# Mutating an Antibody Fv Against an Arm DNA-Binding Domain

The target was an Arm DNA-binding domain-containing protein from Bacteroidales. The site examined here poses a mixed chemical problem. Nonpolar and aromatic residues (Phe38, Leu67, Tyr71, Val94, Cys97) lie among charged ones (Lys63, Glu70, Glu73, Arg96, Glu107), beside a largely polar loop running from Asn100 to Ser104. A binder must cover the greasy patches without stranding the charges.

Structures and binding effects alike were computed, not measured.

Target sequence: MATLKLTIFKAKVLKNGRHKIRVAVCHKRETSYIVTNFIIDSESQFKNGQVVKRPDASIMNTKLRNLLNEYQEALDSIKNPSLYDCSQLKNLIVHRCQSNTCPSFKEVSTTYVHIHQC

The starting binder was an antibody Fv, with residues numbered sequentially along each chain.

Starting design, heavy and light chains: VH: QVQLVQSGAEVKKPGSSVKVSCKASGGIFSNYAFSWVRQAPGQGLEWMGGIKLLFGFINYAQKFQGRVTITADESTSTAYMELSSLRSEDTAVYYCARSEGGRSVGGMSYWGRGTLVTVSS VL: DIQMTQSPSTLSASVGDRVTITCRASEGIEDDLAWYQQKPGKAPKLLIYKASNLQSGVPSRFSGSRSGTEFTLTISSLQPDDFATYYCQQYFNSPWTFGGGTKVEIK

Co-folded model of the target and the binder:
Amino acid sequence: MATLKLTIFKAKVLKNGRHKIRVAVCHKRETSYIVTNFIIDSESQFKNGQVVKRPDASIMNTKLRNLLNEYQEALDSIKNPSLYDCSQLKNLIVHRCQSNTCPSFKEVSTTYVHIHQC
Amino acid sequence: QVQLVQSGAEVKKPGSSVKVSCKASGGIFSNYAFSWVRQAPGQGLEWMGGIKLLFGFINYAQKFQGRVTITADESTSTAYMELSSLRSEDTAVYYCARSEGGRSVGGMSYWGRGTLVTVSS
Amino acid sequence: DIQMTQSPSTLSASVGDRVTITCRASEGIEDDLAWYQQKPGKAPKLLIYKASNLQSGVPSRFSGSRSGTEFTLTISSLQPDDFATYYCQQYFNSPWTFGGGTKVEIK
Repeated sequence: MATLKLTIFKAKVLKNGRHKIRVAVCHKRETSYIVTNFIIDSESQFKNGQVVKRPDASIMNTKLRNLLNEYQEALDSIKNPSLYDCSQLKNLIVHRCQSNTCPSFKEVSTTYVHIHQC
Repeated sequence: QVQLVQSGAEVKKPGSSVKVSCKASGGIFSNYAFSWVRQAPGQGLEWMGGIKLLFGFINYAQKFQGRVTITADESTSTAYMELSSLRSEDTAVYYCARSEGGRSVGGMSYWGRGTLVTVSS
Repeated sequence: DIQMTQSPSTLSASVGDRVTITCRASEGIEDDLAWYQQKPGKAPKLLIYKASNLQSGVPSRFSGSRSGTEFTLTISSLQPDDFATYYCQQYFNSPWTFGGGTKVEIK
């Protein structure tokens, strides 16, 4: 069963040591990542799946929980997830959350996998 | 209580741009999708695009691609729509509307009162 | 783009009549369809979401249903407050699209 959780890459940092928070999509013993727009100042501000040690941590955690819940709803709407590899499943979760479409992959990005199940 | 307060009516010349604002109250602003829908006099509703800050999603109807820019500022809880290269056919009431989050909830449940934009020489 | 074909465009009815408005999607949209009511000079008001769910505060005389790609809004007994224009709208795929509208007028 595919799973979703919040994480950071400890070794992959932005300028001045900052980290983007990611959603890890675990499926078929592989992991793919959805980058979020949430940024923390150091790895010490992320513990046990939650933002800590900053004044706005409570608000950030509420938004992150809502974001994770919406991705979970998108995942739950996919009838046969076993038809997809991990990267394909991640892409479908993102597109379903945005507008519930099977993307027609063209010249947008080389990192996208073409999913044609519509 | 949820309110969407739009900026006032505008009269514009062809070729210019207009930027309409929509200030939202109620809930966490980034959790909601905000759409822009226009209605020309005596005509139906036309979705232009929308934004959802929680994910960084911005979508435009292809008809407006290249002329419309939708942005939002969470610090002021305000969404914006800018339409450039205005023509007389762009004369319409421009609505902002809010959708709840997630797939299990749908539709635009809260609407602004509309902003009349008149494009005339 | 998903096209929404709404019929009829105009409907004359009396208070107490059962009113049926239909909307057909050009392709499958699951249940991602909403119905709106709009009165002159006012913003649209959400009536139905997910094809058949009544929005909070909407009278129970309104109902929505789906058969494949065909969607129906029904007003079981028309009231004076119900004379308005009605729109369907899909939110299955971007761009979101509306039907052409149905004006319900006094007979």

In the starting model, heavy Leu54 and Phe55 covered the target's Leu67, and heavy Phe57 lay against Cys97 and Gln98. Heavy Lys52 formed a salt bridge with target Glu70, as heavy Glu74 did with target Lys63. Each step below introduced two mutations into the parent, the best design so far.

## 1. Heavy Gly102Asn with light Asn93Asp

Heavy Gly102Asn, in CDR-H3, was combined with light Asn93Asp, in CDR-L3. The pair scored below the parent, which was retained. Heavy Gly102 had made a backbone hydrogen bond to target Glu70; Asn102 only grazed Glu73. Heavy Arg103 also lost its backbone hydrogen bond to Glu73. Light Asp93 kept the slight contacts of Asn93 with Ser99 and Thr101. The lost hydrogen bonds probably contributed, though the two mutations were not separated.

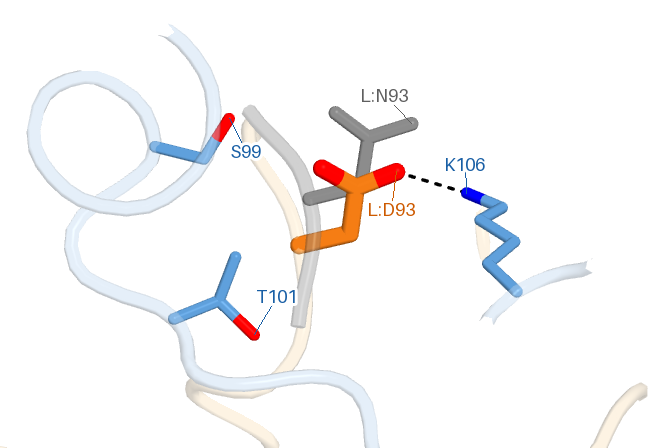
Close-up of light Asn93Asp, with the old side chain in gray, the new one in orange and target residues Ser99, Thr101 and Lys106 in blue. The close-ups each come from a single predicted structure, whose polar contacts are dashed; the text goes by what most predictions agree on, which may be fewer bonds.

## 2. Heavy Ser30Leu with light Asp32Asn

This step paired heavy Ser30Leu, in CDR-H1, with light Asp32Asn, in CDR-L1. It scored below the parent, which stayed in place. Heavy Ser30 had made only slight contact with target Lys63, whereas Leu30 lay firmly against it. Light residue 32 had no steady target contact before or after. As the pose shifted, the side chains of heavy Lys52 and Asn59 gained hydrogen bonds to the backbones of Cys97 and Gln98. These contacts do not explain the lower score.

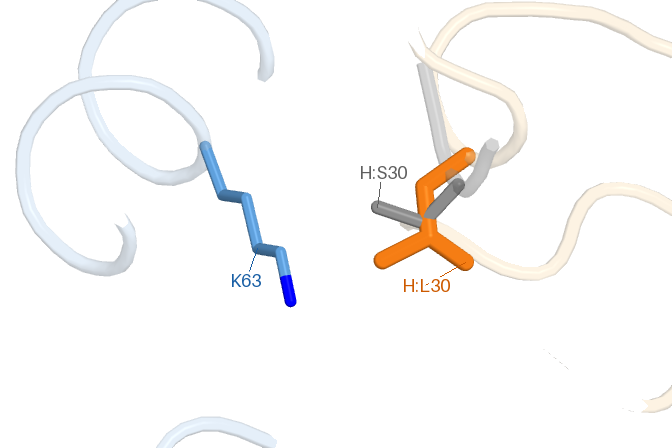
Close-up of heavy Ser30Leu beside target Lys63.

## 3. Heavy Phe55Trp with light Asn93His

Heavy Phe55Trp, in CDR-H2, was introduced with light Asn93His. The result fell far below the parent, and neither mutation was kept. Heavy Phe55 had covered target Leu67, Glu70, Tyr71 and Cys97. Trp55 gave up Tyr71, reached Gln98 and hydrogen-bonded to Glu70. Nearby, heavy Leu54 lost its packing against Asn66, and heavy Arg103 lost its backbone hydrogen bond to Glu73. Light His93 touched His95 and Cys102 only lightly. The larger tryptophan may have disturbed its neighbours, but the light-chain mutation could also have contributed.

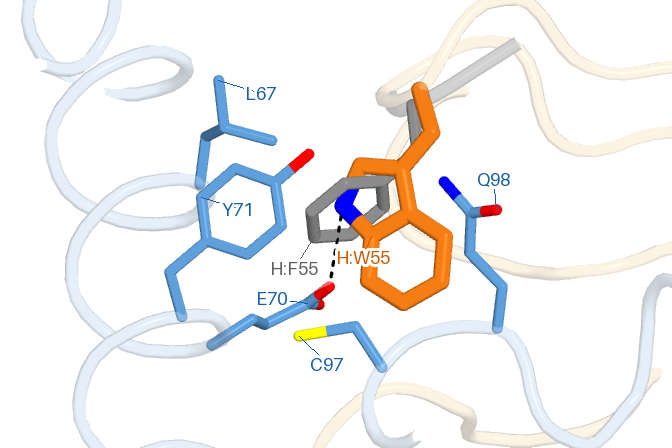
Close-up of heavy Phe55Trp with target Leu67, Glu70, Tyr71, Cys97 and Gln98.

## 4. Heavy Ser30Phe with light Phe92Arg

Heavy Ser30Phe was combined with light Phe92Arg, in CDR-L3. The pair scored above the parent, so both mutations were carried forward. Heavy Ser30 had grazed Lys63; Phe30 packed against both Lys63 and Phe38. Light Phe92 had only brushed Ser99 and Asn100, while Arg92 made a backbone hydrogen bond to Thr101, with its like charge close to target Arg96. The pose shifted, and heavy Lys52 exchanged its salt bridge with Glu70 for a side-chain hydrogen bond to the Cys97 backbone. The added aromatic contact with Phe38 plausibly helped, but the gain belongs to the pair.

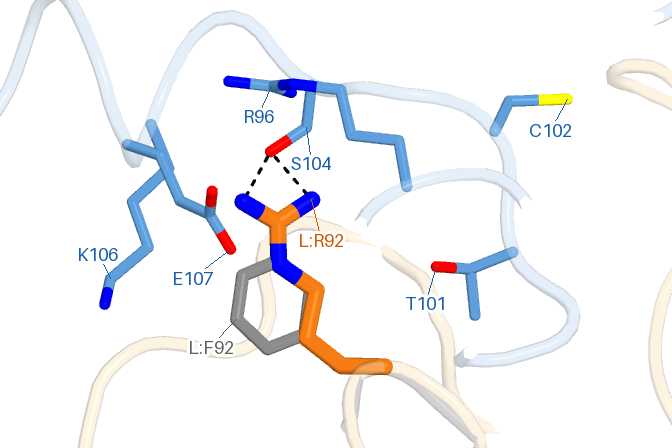
Close-up of light Phe92Arg, the old binder laid onto the new pose, with target Arg96, Thr101, Cys102, Ser104, Lys106 and Glu107.

## 5. Heavy Gly56Met with light Glu30Asp

Heavy Gly56Met, in CDR-H2, accompanied light Glu30Asp, in CDR-L1. The double mutant scored below the parent and was set aside. Heavy Gly56 had lightly touched target Asn37; Met56 packed against it, and the backbone of heavy Phe55 gained a hydrogen bond to the same residue. Light residue 30 had no steady target contact in either form. A nonpolar methionine is probably a poor partner for polar Asn37, which could offset the extra contact.

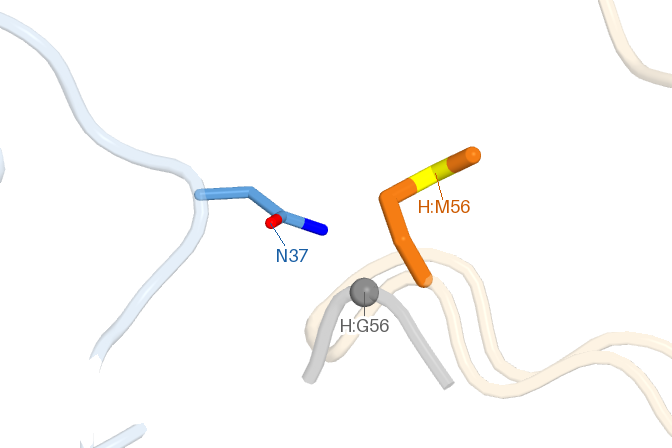
Close-up of heavy Gly56Met beside target Asn37.

## 6. Heavy Gly56Leu with light Glu30Gln

Here heavy Gly56Leu was joined by light Glu30Gln. Again the score fell below the parent, which remained unchanged. Leu56 packed against target Asn37, where glycine had made only slight contact. Elsewhere, heavy Phe30 lost its packing against Phe38, and light Arg92 lost its backbone hydrogen bond to Thr101. Light Gln30, like Glu30, made no steady contact. As with methionine, the mismatch between a nonpolar side chain and Asn37 is a reasonable but unproven explanation.

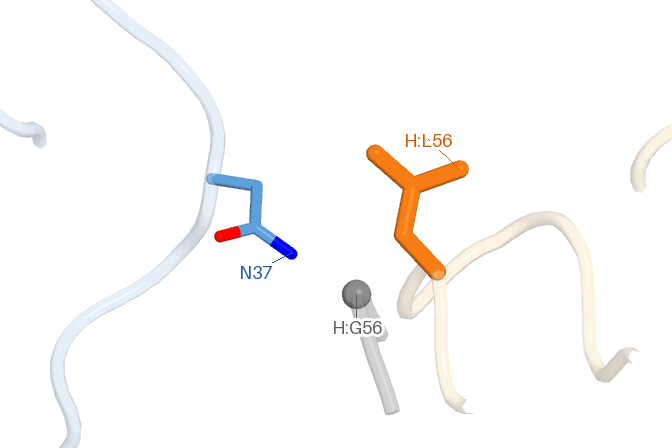
Close-up of heavy Gly56Leu beside target Asn37.

## 7. Heavy Phe55Leu with light Asp32Trp

Heavy Phe55Leu was tested with light Asp32Trp. Together they scored above the parent and became part of the new one. Heavy Leu55 kept the contacts with Leu67, Tyr71 and Cys97 but gave up Glu70. Light Trp32 made no steady contact, whereas Asp32 had brushed Thr101. In the shifted pose, heavy Lys52 regained its salt bridge with Glu70 but lost its hydrogen bond to the Cys97 backbone. Heavy Asn59 and light Arg92 also lost hydrogen bonds. With gains and losses so mixed, the contacts do not settle why the score rose.

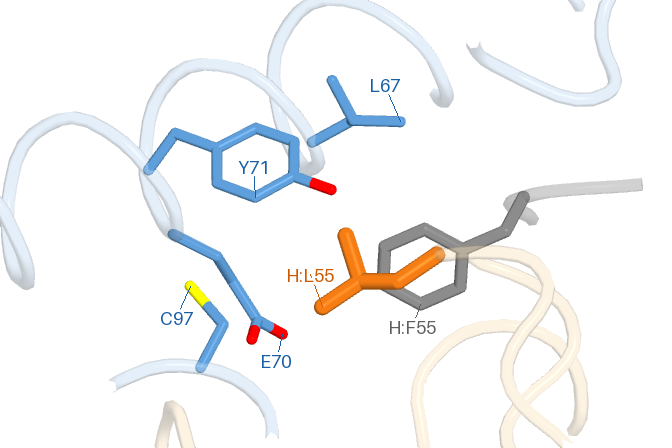
Close-up of heavy Phe55Leu with target Leu67, Glu70, Tyr71 and Cys97.

## 8. Heavy Val105Ala with light Ser94Leu

This step joined heavy Val105Ala, in CDR-H3, to light Ser94Leu, in CDR-L3. The new design scored above the parent and replaced it. Heavy Val105 had made no steady contact; Ala105 lightly touched target Asn100 and Cys102. Light Ser94 had shared a backbone-to-backbone hydrogen bond with Ser99, which Leu94 exchanged for packing against Gln98. The pose moved as well. Leucine's larger nonpolar surface may have compensated for the lost hydrogen bond, but the two mutations were never tested apart.

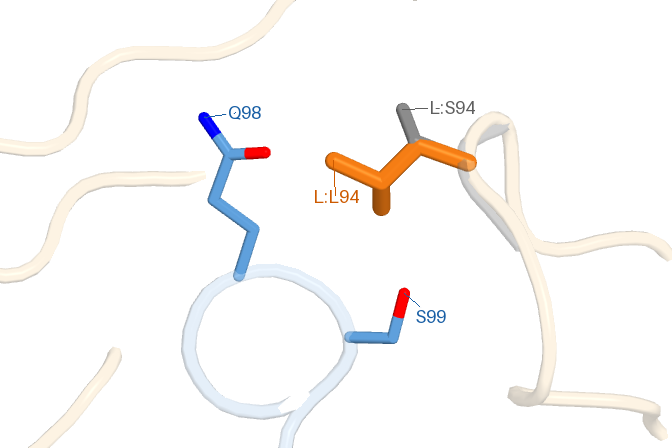
Close-up of light Ser94Leu, the old binder laid onto the new pose, with target Gln98 and Ser99.

## 9. Heavy Leu55Phe with heavy Gly101Leu

Heavy Leu55Phe restored the original residue in CDR-H2, while heavy Gly101Leu altered CDR-H3. The score was about level with the parent, which was kept. Phe55 recovered contact with Glu70 while holding Leu67, Tyr71 and Cys97, and Leu101 grazed Glu70. The backbones of heavy Gly102 and light Tyr91 gained hydrogen bonds to Glu70 and Ser99. Against this, heavy Lys52 lost its salt bridge with Glu70, and heavy Leu54 lost packing against Lys63 and Glu70. These changes may simply have balanced.

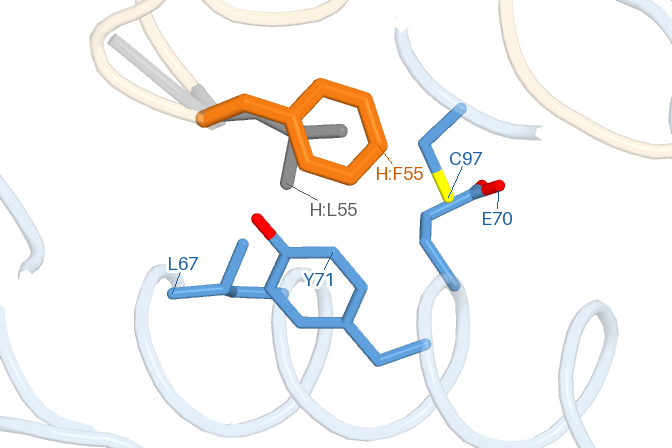
Close-up of heavy Leu55Phe with target Leu67, Glu70, Tyr71 and Cys97.

## 10. Heavy Phe57Leu with light Leu94Phe

Heavy Phe57Leu, in CDR-H2, was paired with light Leu94Phe. The combination scored far below the parent and was not adopted. Heavy Phe57 had covered target Val94, Cys97 and Gln98, but Leu57 retained only Gln98. Light Phe94 held Gln98 and added Thr101, while heavy Leu54 lost its packing against Lys63. Losing the broad aromatic surface over Val94 and Cys97 is the likeliest cost, although the light-chain mutation was not tested alone.

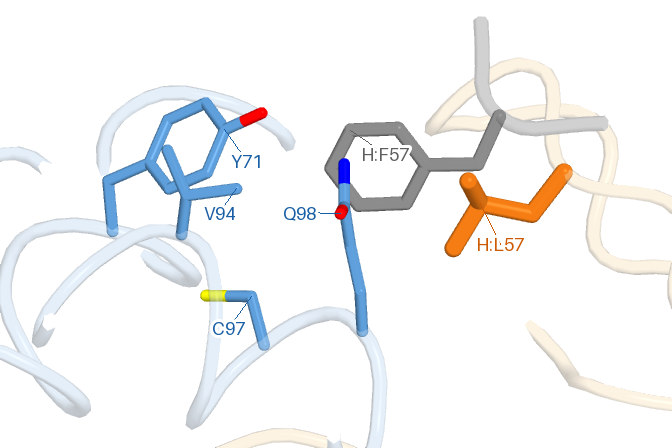
Close-up of heavy Phe57Leu with target Tyr71, Val94, Cys97 and Gln98.

## 11. Heavy Leu54Val with light Tyr91Glu

Heavy Leu54Val, in CDR-H2, was made alongside light Tyr91Glu, in CDR-L3. The score dropped far below the parent's, so the parent stood. Heavy Leu54 had packed against Lys63, Asn66, Leu67 and Glu70; Val54 kept only Leu67. Light Glu91 made a backbone hydrogen bond to Asn100, and heavy Asn31 gained one to Asn66, but light Trp96 lost its packing against Ser99. Valine's shorter side chain probably left the helix less well covered; any penalty from Glu91 remains unresolved.

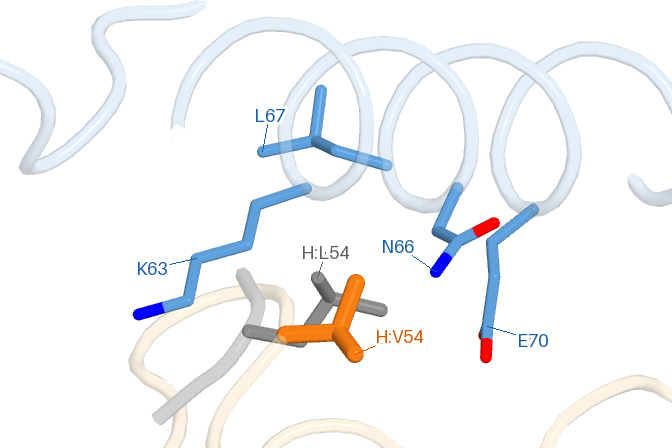
Close-up of heavy Leu54Val with target Lys63, Asn66, Leu67 and Glu70.

## 12. Heavy Phe30Ala with heavy Asn31Leu

Two neighbours in CDR-H1 changed together: heavy Phe30Ala and heavy Asn31Leu. The result was below the parent, which was retained. Phe30 had packed against Phe38 and Lys63, while Ala30 merely grazed Lys63. Leu31 covered Lys63 and Asn66, replacing the slight contacts of Asn31 with Asn66 and Glu70. Heavy Ile28 and Leu54 also gained contacts, but these apparently did not compensate. Loss of the aromatic ring at position 30 is a plausible cause, not an isolated one.

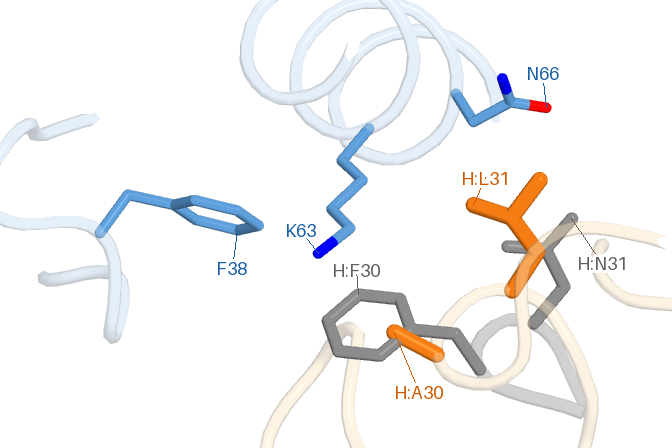
Close-up of heavy Phe30Ala and Asn31Leu with target Phe38, Lys63 and Asn66.

## 13. Heavy Arg103Leu with light Arg92Phe

Heavy Arg103Leu, in CDR-H3, was combined with light Arg92Phe. This design scored about level with the parent and was not carried forward. Heavy Arg103 had lightly touched Glu73; Leu103 packed against Ala74. The backbone of light Arg92 had hydrogen-bonded to His95 and Ser99, contacts that gave way to packing of Phe92 against Cys102. New nonpolar contacts may have offset the lost polar ones.

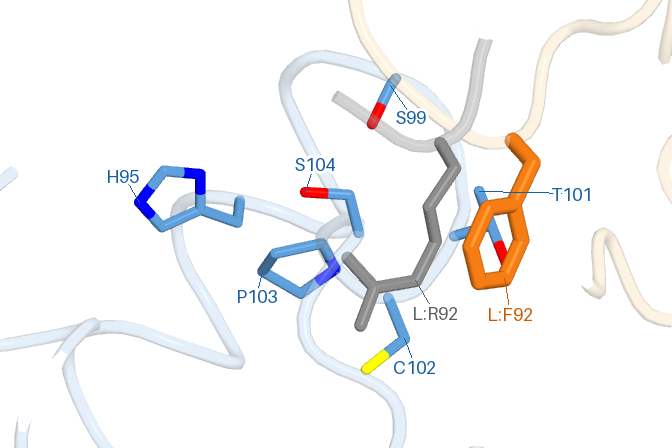
Close-up of light Arg92Phe with target His95, Ser99, Thr101, Cys102, Pro103 and Ser104.

## 14. Heavy Phe30Ser with light Arg92Phe

Heavy Phe30Ser returned the original residue to CDR-H1, again with light Arg92Phe. The pair scored below the parent, leaving it in place. Ser30 only skimmed Lys63 and lost Phe38 altogether. Light Phe92 packed against Thr101, in place of the backbone hydrogen bonds to His95 and Ser99. Because the same light-chain mutation had been about neutral beside heavy Arg103Leu, suspicion falls on Ser30, but the differing partners prevent a firm assignment.

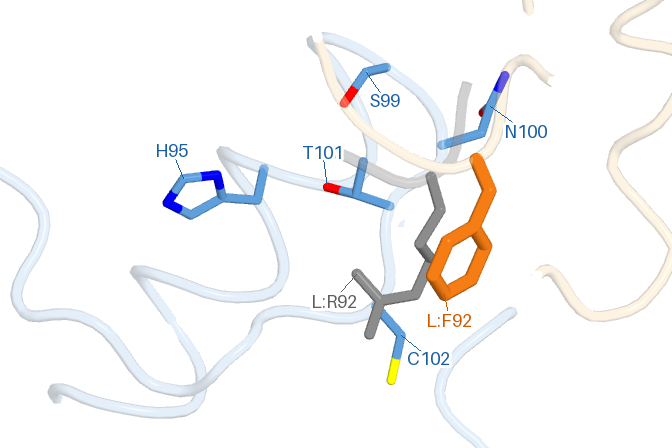
Close-up of light Arg92Phe with target His95, Ser99, Asn100, Thr101 and Cys102.

## 15. Heavy Asn31Phe with heavy Phe57Gly

Heavy Asn31Phe, in CDR-H1, was introduced with heavy Phe57Gly, in CDR-H2. The score lay far below the parent, and both mutations were dropped. Phe31 packed against Lys63 and Asn66, but Gly57 had no steady target contact, abandoning Val94, Cys97 and Gln98. Glycine has no side chain with which to cover that patch, which probably outweighed the new contacts at position 31.

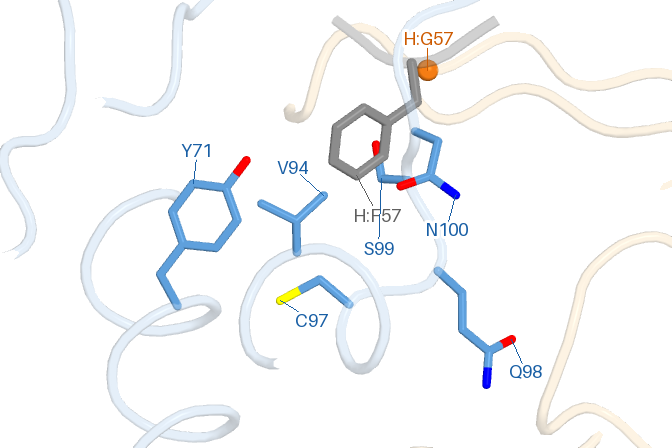
Close-up of heavy Phe57Gly with target Tyr71, Val94, Cys97, Gln98, Ser99 and Asn100.

## 16. Heavy Ala33Gly with heavy Leu55Phe

Heavy Ala33Gly, in CDR-H1, was combined with heavy Leu55Phe. The pair scored above the parent and was carried forward. Residue 33 had no steady target contact in either form, while Phe55 regained Glu70 alongside Leu67, Tyr71 and Cys97. In the shifted pose, the side chain of heavy Lys52 gave up its salt bridge with Glu70 for hydrogen bonds to the Cys97 backbone and to Asn100. Light Trp32 now packed against Cys102. Phe55 may have helped through its larger surface, but it had been neutral beside Gly101Leu, so the gain cannot be credited to it alone.

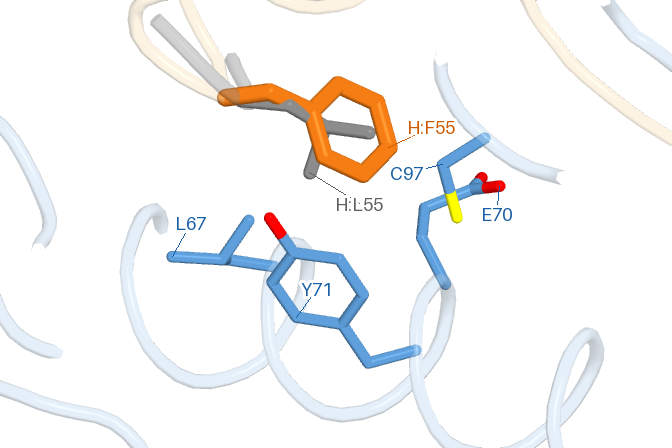
Close-up of heavy Leu55Phe with target Leu67, Glu70, Tyr71 and Cys97.

## 17. Heavy Leu54His with light Lys50Arg

Heavy Leu54His was paired with light Lys50Arg, in CDR-L2. The double mutant scored far below the parent, which was kept. Heavy Leu54 had packed against Asn66 and Leu67; His54 made only slight contacts with Phe38, Asn66, Leu67 and Glu70. Light Arg50 lost the faint contacts of Lys50 with Pro103 and Ser104, and light Trp32 no longer packed against Cys102. The more polar histidine was probably a poorer match for Leu67, although the light chain may have shared the cost.

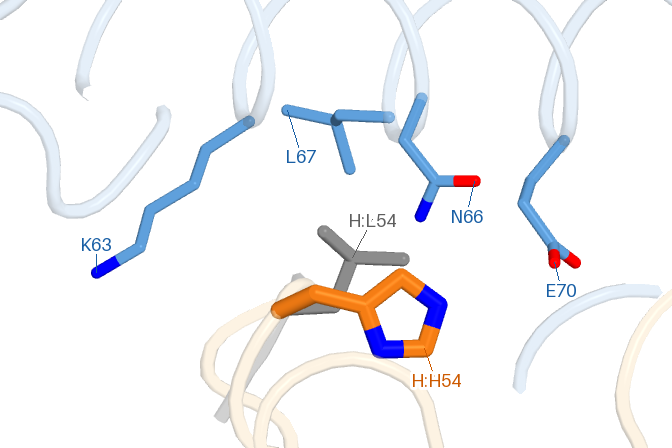
Close-up of heavy Leu54His with target Lys63, Asn66, Leu67 and Glu70.

## The resulting design

The best design overall was the one formed in step 16, predicted to bind far better than the starting Fv. It differed by heavy Ser30Phe, Ala33Gly and Val105Ala, and by light Asp32Trp, Phe92Arg and Ser94Leu; heavy position 55 was again phenylalanine.

Best design, heavy and light chains: VH: QVQLVQSGAEVKKPGSSVKVSCKASGGIFFNYGFSWVRQAPGQGLEWMGGIKLLFGFINYAQKFQGRVTITADESTSTAYMELSSLRSEDTAVYYCARSEGGRSAGGMSYWGRGTLVTVSS VL: DIQMTQSPSTLSASVGDRVTITCRASEGIEDWLAWYQQKPGKAPKLLIYKASNLQSGVPSRFSGSRSGTEFTLTISSLQPDDFATYYCQQYRNLPWTFGGGTKVEIK

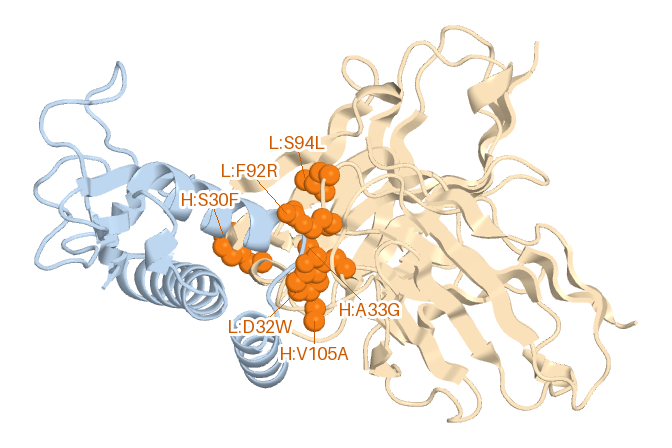
The whole final complex, with the target in pale blue, the binder in pale orange and the side chains that differ from the start as orange spheres.

## What this target wants from a binder

The predictions favor a heavy chain that covers the helical surface with nonpolar side chains of the right size. Position 54 favors leucine against Leu67 and Asn66; the designs with valine or histidine there fell far behind. Position 57 favors phenylalanine over Val94, Cys97 and Gln98, since both designs lacking it scored far lower. Position 55 accepts phenylalanine or leucine, while tryptophan appeared only in a much poorer design. At position 30, phenylalanine reaches Phe38 as well as Lys63, and the designs with serine, alanine or leucine there did not improve on their parents. Each of these lessons keeps some doubt, because every mutation had a partner.

Polar groups matter around this core. Heavy Lys52 can serve either Glu70 or the Cys97 backbone and Asn100, so a flexible, positively charged side chain suits that place. In the final model, heavy Arg103 pairs with Glu70, yet leucine there was tolerated in combination. On the light chain, Trp32 covers Thr101, Cys102 and Pro103, Trp96 meets Ser99 and Asn100, and the backbones of Tyr91 and Arg92 hydrogen-bond to the target. Position 92 tolerated phenylalanine in one pairing, so its arginine charge is not clearly required.

The predictions advise against bulky nonpolar side chains at heavy position 56, facing Asn37, and against shrinking or polarizing the side chains at heavy positions 54 and 57. Light Asp31, close to the like-charged Glu107, remains a possible weakness in the final model.